# Designing a minibinder for an EthD domain-containing protein

The target is an EthD domain-containing protein from Alphaproteobacteria.

Target sequence: MLKKDIGPVTVMGFARYRIKGGVDAAEFVAAARVWQQEFLAAQPGIAMHCLLGNLKGEFADAILAIDPEAFGAMAQAHARAPSSAALMEMLDPDSIRLTQNLLLGGPKQLPDEFSCVEFGTFNPKDMATFSEDKMMDASDRIENAYLPRFGEAKSHFMGRVDETTYSEIAFVETSGAAREICNGYLNDADCLPLLEMFDPQTVDLDFWHVLA

Starting binder: VLDITGDLSPEGVLRQIAAYYGYDDLSDAFLRAAAARISDEDRERLIRRARRGDDALEELILQIAFLPPERRRR

Predicted structure:
Amino acid sequence: MLKKDIGPVTVMGFARYRIKGGVDAAEFVAAARVWQQEFLAAQPGIAMHCLLGNLKGEFADAILAIDPEAFGAMAQAHARAPSSAALMEMLDPDSIRLTQNLLLGGPKQLPDEFSCVEFGTFNPKDMATFSEDKMMDASDRIENAYLPRFGEAKSHFMGRVDETTYSEIAFVETSGAAREICNGYLNDADCLPLLEMFDPQTVDLDFWHVLA
Amino acid sequence: VLDITGDLSPEGVLRQIAAYYGYDDLSDAFLRAAAARISDEDRERLIRRARRGDDALEELILQIAFLPPERRRR
């Protein structure tokens, strides 16, 4: 994991992908660790990176940046770096999905003491009645009344992906705890205001496990 | 709590754990590659942790599948 003593952060980049058939996963993870420590560590305003995996056999990168300019500069430098080209050759190009999240509710402190990242995207049921302020009020209710019941819940962010797509990002001590917390949303009055804003058919949610 | 029964081979253990967490789209290639990295000790450890409801079971599987032995946490 890369974690610098810089911040606060306002952007999370999230890249998910599969490696090519025939690529050894341990070799890929070793190459990704070199890229993290040599390329990404040198990028101004990139505060944190973790390499993630899941039981579907997918990988992801969670990158926290101080602002969109710092994230964009890193992305441009990545496109030109020889070490990045070598790493990208290991990826299935058709599997790559990129999401940039503007973190809402002001700048965020870096998460700590986690092994699981829960990342979900969703669309409002009705854009005419939706507002970010209402969503943030609902999120604040979860953060103040529900999440404090779980010592394993370390950080919780709401993000905007685009004009119609929002995200929820949770940093949790373990995946078992993350799944318990997530399942508890369905039955808790303090979580219902957030859940009721979003179309359940648009929810795309995964639990990701820190590899590096 | 997951009660692993029936097929106790490395692949059988992984399939049961994946099914418990609702993974129904796993590739056979991924499962075989992960199963090939599981020692008898790893298999027994996965079974014990699954039966006691360990909260970090998926993390353990992915460490075995994706990390070299020297980087795995116990």

All structures here are models, and the effects on binding are computed estimates that no experiment has tested.

## Around target Ser175 and His209

Problem: Binder Glu59 hydrogen-bonds to target Ser115 and Ser175, while binder Leu62 rests against target Asn54, Leu55 and His209. What does Glu59Met + Leu62Phe do?

Solution: Computed binding goes down sharply, and the starting design remains the running best. The variant cannot be placed reliably on the target, so its contacts are unknown. Lost hydrogen bonds or crowding by the ring could be responsible.

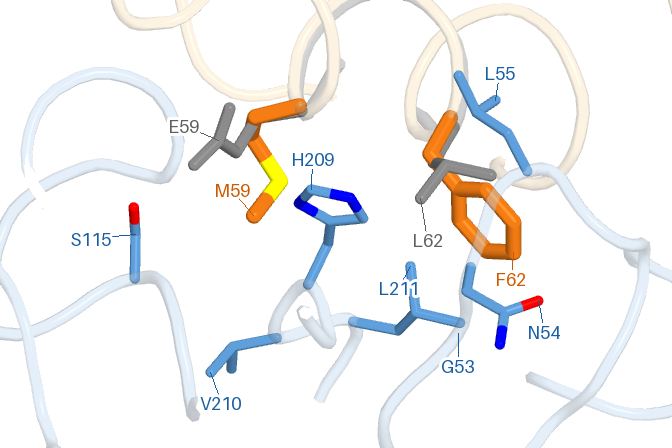
Glu59Met + Leu62Phe near target Leu55, Ser115 and His209, with old side chains gray, new ones orange and target residues blue. Only one of the repeated predictions is pictured each time, with dashes for its possible hydrogen bonds; some don't hold up in repeat predictions, and the text doesn't count them.

Problem: Binder Tyr23 touches target Leu55 and Lys56 and hydrogen-bonds to Arg179. Binder Asp55 lies against target Thr174 and Gly176. How does Tyr23Met + Asp55Lys fare at these loop positions?

Solution: The modelled interface improves, making this the running best. Met23 keeps only the contact with target Leu55, while Lys55 forms salt bridges with target Glu152 and Glu180. Binder Asp25 also pairs with target Arg179, and binder Ser27 gains a backbone hydrogen bond to target Leu55. Matching the acidic patch probably helps, though neither substitution is tested alone.

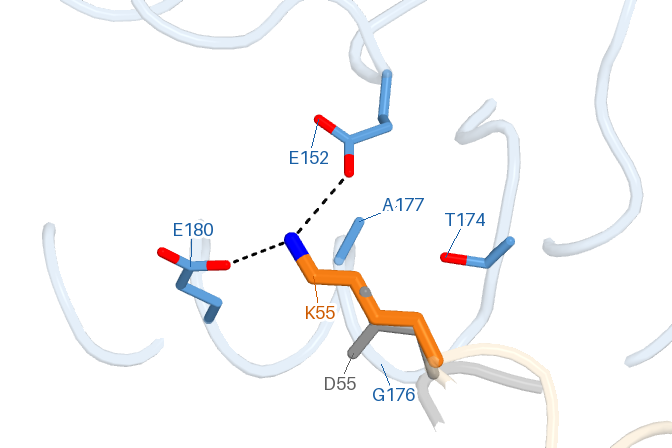
Asp55Lys with target Glu152, Thr174, Gly176 and Glu180.

Problem: In binder helix 4, Glu58 forms a salt bridge with target Arg179, and both it and Glu59 hydrogen-bond to target Ser175. What follows from Glu58Ala + Glu59Phe?

Solution: The pair is computed to be unfavorable and is dropped. Both new residues touch target His209, and Ala58 still meets target Leu55, but their polar bonds are gone. Nonpolar contact seems a poor replacement for carboxylates here.

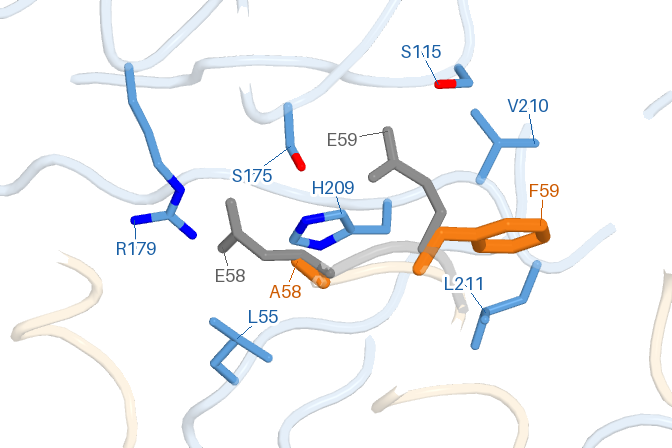
Glu58Ala + Glu59Phe with target Leu55, Ser175, Arg179 and His209.

## Helix 4, the tail and the hydrophobic patch

Problem: In the binder's tail, Leu67 contacts target Val29, and Arg73 grazes target Ser115. What is the effect of Leu67Asn + Arg73Ser?

Solution: The modelled interface deteriorates greatly, so the running best stands. Asn67 hydrogen-bonds to the backbone of target Leu211, Ser73 has no lasting partner, and binder Asp25 and Ser27 lose contacts. Removing leucine from a hydrophobic surface is a plausible cause, but the pair does not isolate it.

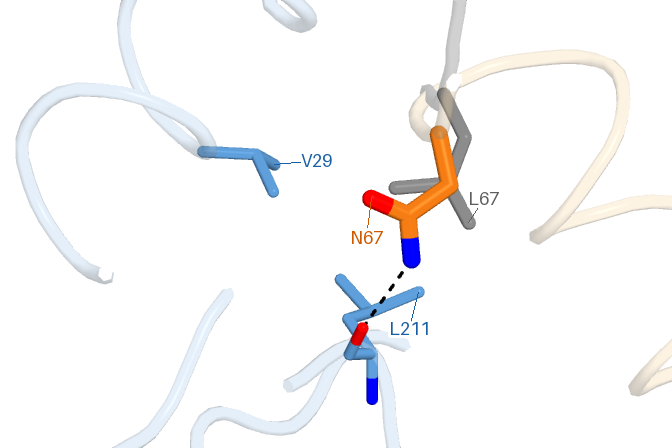
Leu67Asn with target Val29 and Leu211.

Problem: Binder Glu59 bonds to target Ser115 and Ser175, whereas binder Arg73 only brushes the former. How does Glu59Asp + Arg73Thr compare?

Solution: Computed binding goes up, and both substitutions are carried forward. Asp59 keeps the serine hydrogen bonds and adds one to target His209, which binder Gln63 now bonds to as well. Thr73 makes no stable contact. The shorter carboxylate may fit this polar site better, although the tail could also contribute.

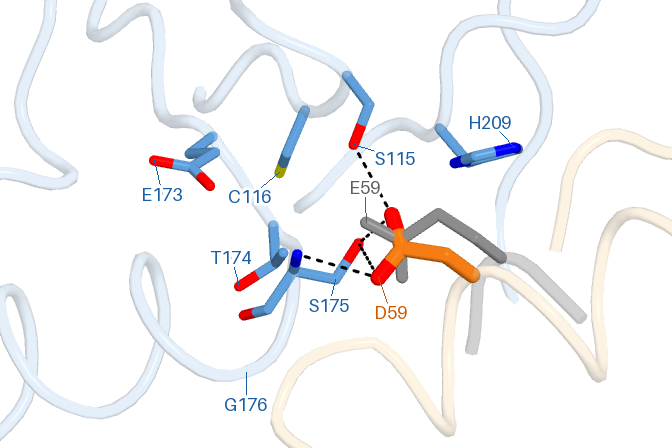
Glu59Asp with target Ser115, Ser175 and His209.

Problem: Phe30 in binder helix 2 covers target Leu55 and Gly57. Binder Phe66 lies among target Ala25, Gly53, Gly57, Phe59 and Leu211. What happens with Phe30Ser + Phe66Ser?

Solution: This variant lowers computed binding, and both phenylalanines stay. Ser30 hydrogen-bonds to the backbone of target Leu55, and Ser66 touches only target Leu211. Small polar side chains probably leave bare the surface that the rings bury.

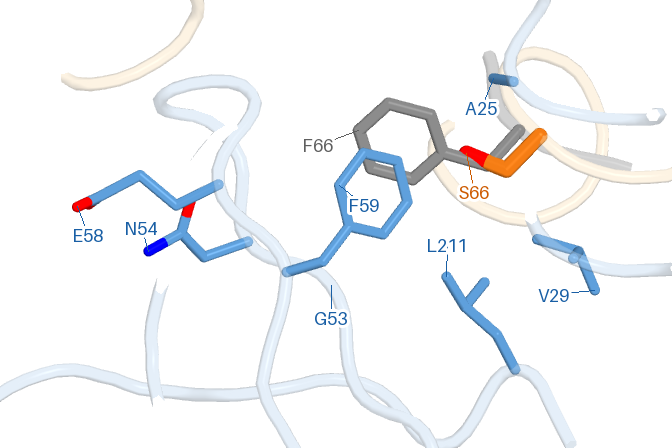
Phe66Ser with target Ala25, Gly53, Phe59 and Leu211.

## Charged patches and their neighbors

Problem: Binder Lys55 pairs with target Glu152 and Glu180, and binder Asp59 bonds to target Ser115, Ser175 and His209. What does Lys55Glu + Asp59Phe do?

Solution: It is computed to be strongly unfavorable and is discarded. Glu55 sits near the two target glutamates, while Phe59 touches target Ser115 and Val210 without the former hydrogen bonds. Charge repulsion and the lost polar network may both contribute.

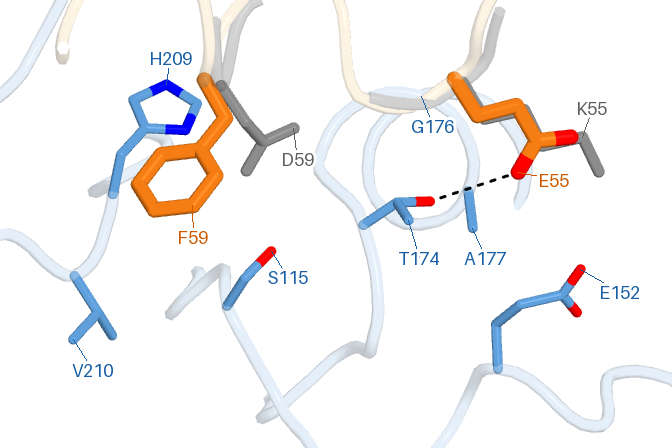
Lys55Glu + Asp59Phe with target Ser115, Glu152, His209 and Val210.

Problem: Ala29 in binder helix 2 has no persistent contact with the target. Does Ala29Glu make a difference?

Solution: Computed binding is essentially unchanged, so Ala29 stays. Glu29 does form a salt bridge with target Arg18, but a peripheral pair may gain little over the interactions both charges have with water.

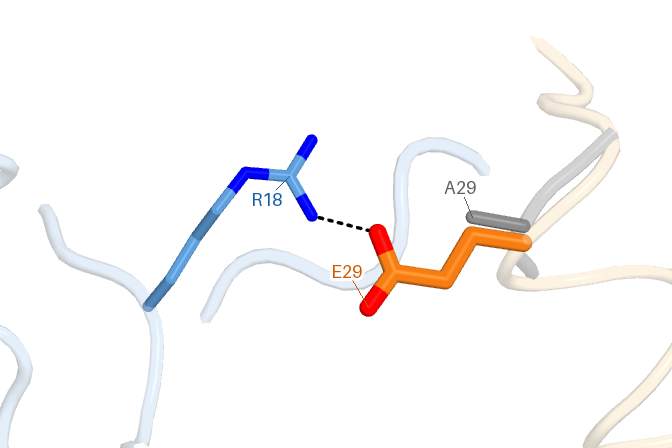
Ala29Glu with target Arg18.

Problem: Binder Lys55 bridges target Glu152 and Glu180, and binder Phe66 occupies the patch around target Phe59. How does Lys55Thr + Phe66Tyr fare?

Solution: The modelled interface deteriorates, and neither substitution is kept. Thr55 hydrogen-bonds to target Thr174 but lacks the salt bridges. Tyr66 retains target Ala25, Phe59 and Leu211 while losing Gly53 and Gly57. The missing charge, the added ring hydroxyl or both could explain the decline.

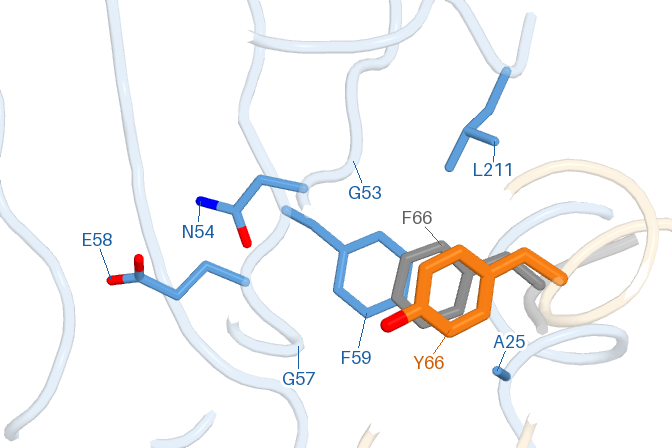
Phe66Tyr with target Ala25, Gly53, Gly57, Phe59 and Leu211.

## Target Leu55 and the interface rim

Problem: Leu26, in a binder loop, leans on target Leu55. What comes of Leu26Met?

Solution: The substitution is computed to be favorable and joins the running best. Met26 touches the same leucine, so the contacts do not explain the gain. Its flexible, unbranched chain may simply settle more comfortably.

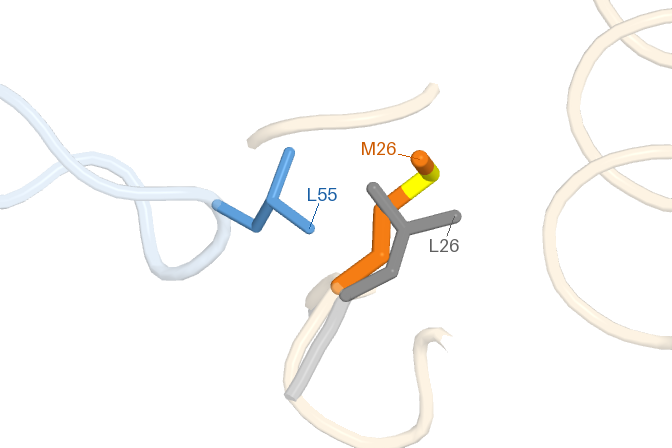
Leu26Met with target Leu55.

Problem: Binder Ser27 hydrogen-bonds to the backbones of target Leu55 and Lys56, and binder Arg71 sits beside the similarly charged target Arg33. What does Ser27Thr + Arg71Glu change?

Solution: Computed binding stays about level, leaving the running best in place. Glu71 forms a salt bridge with target Arg33. Thr27 keeps the bond to target Leu55 but loses the one to Lys56. The effects may cancel, or both may be small.

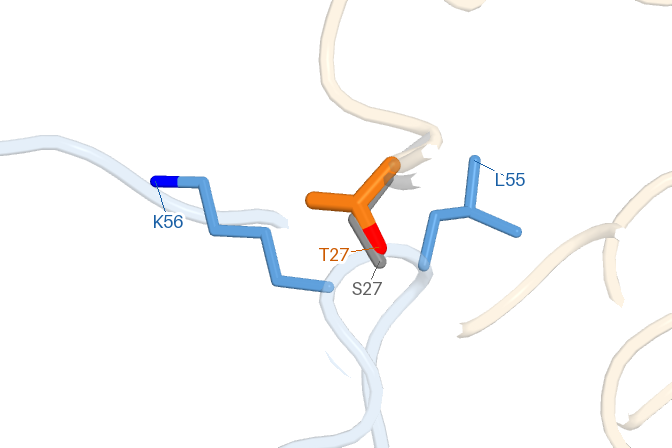
Ser27Thr with target Leu55 and Lys56.

Problem: In binder helix 2, Leu31 has no regular target partner, and Arg37 just reaches target Asp24. What is the result of Leu31Val + Arg37Lys?

Solution: The modelled interface is about as good as before, and the pair is not adopted. Val31 stays out of steady contact, while Lys37 forms a salt bridge with target Asp24. Binder Phe30 loses touch with target Gly57. An extra charge pair at the rim again appears to add little.

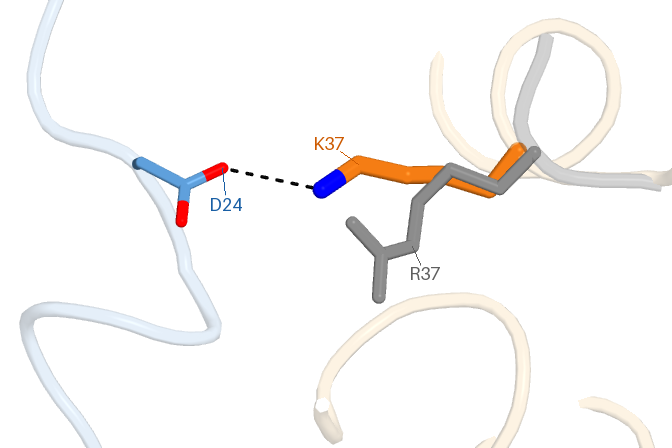
Arg37Lys with target Asp24.

## The loop beside target Arg179

Problem: Binder Asp25 lies against target Leu55 and Lys56 and forms a salt bridge with Arg179. How does Asp25Asn compare?

Solution: Computed binding holds roughly steady, and Asp25 is retained. Asn25 touches target Leu55 and hydrogen-bonds to Arg179 and Asp206, and the backbone of binder Gly22 also bonds to that arginine. These bonds plausibly make up for the salt bridge.

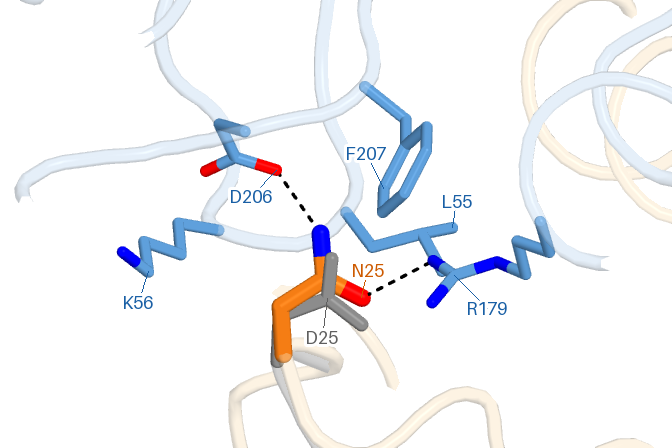
Asp25Asn with target Leu55, Arg179 and Asp206.

Problem: Binder Asp25 pairs with target Arg179, and binder Arg71 rests against target Arg33. What happens with Asp25Trp + Arg71Asp?

Solution: Computed binding goes down, so the variant is set aside. Trp25 lies against target Leu55 and Arg179 with no polar bond, Asp71 finds no steady partner, and binder Ser27 loses its hold on target Lys56. A bulky ring may unsettle the loop, though its effect is not isolated.

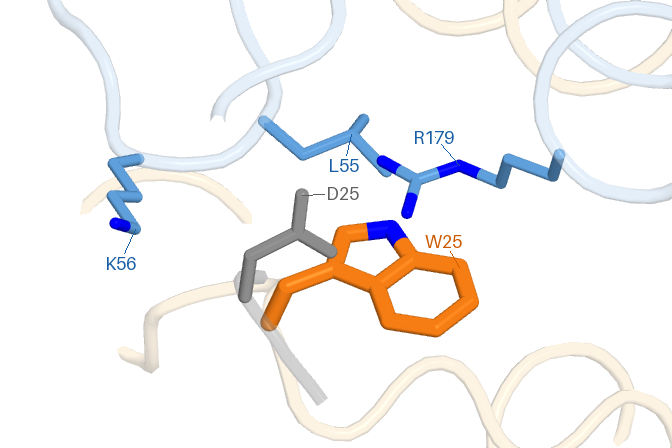
Asp25Trp with target Leu55, Lys56 and Arg179.

Problem: Binder Asp25 contacts target Leu55, Lys56 and Arg179. What does Asp25Ala do alone?

Solution: The modelled interface deteriorates, and aspartate stays. Ala25 only skims target Leu55 and Lys56 and has no bond to Arg179. Since asparagine is tolerated, polar bonding seems to matter more here than charge itself.

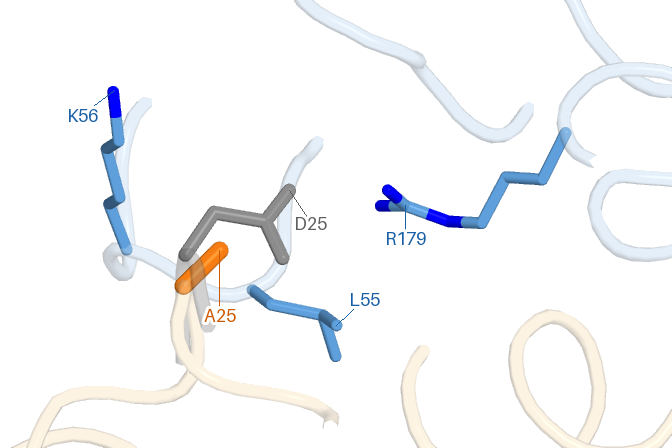
Asp25Ala with target Leu55, Lys56 and Arg179.

## The whole interface

The overall best design carries Tyr23Met + Leu26Met + Asp55Lys + Glu59Asp + Arg73Thr. Its computed binding is far better than that of the starting design, and its interface is predicted with confidence.

Final binder: VLDITGDLSPEGVLRQIAAYYGMDDMSDAFLRAAAARISDEDRERLIRRARRGDKALEDLILQIAFLPPERRTR

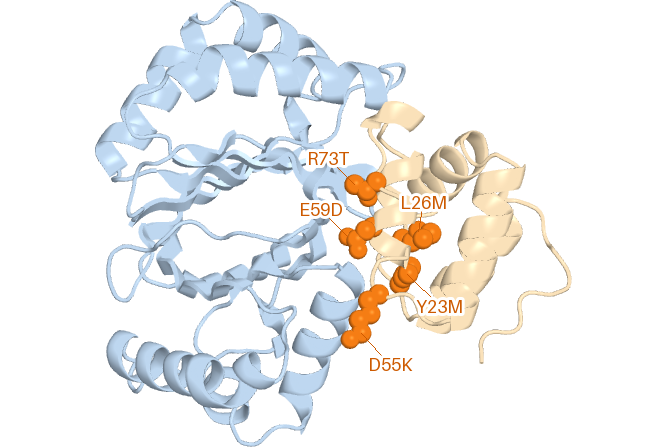
The final complex, with the target pale blue, the binder pale orange and side chains that differ from the start as orange spheres.

The predictions favor a binder that surrounds target Leu55 with nonpolar side chains, here Met23, Met26, Phe30 and Leu62. Binder Phe66 and Leu67 extend that cover to target Val29, Phe59 and Leu211. On the polar side, they favor lysine at binder position 55 for target Glu152 and Glu180, and aspartate at binder position 59 for target Ser175 and His209. Target Arg179 is best met by binder Glu58 and by aspartate or asparagine at position 25. Of these preferences, only those at positions 25 and 26 rest on single substitutions.

The predictions disfavor variants that put nonpolar residues at binder positions 25, 58 or 59, remove the positive charge at 55, or place small polar residues at 30, 66 and 67. Variants that add salt bridges at the rim, through positions 29, 37 or 71, bring no clear computed gain.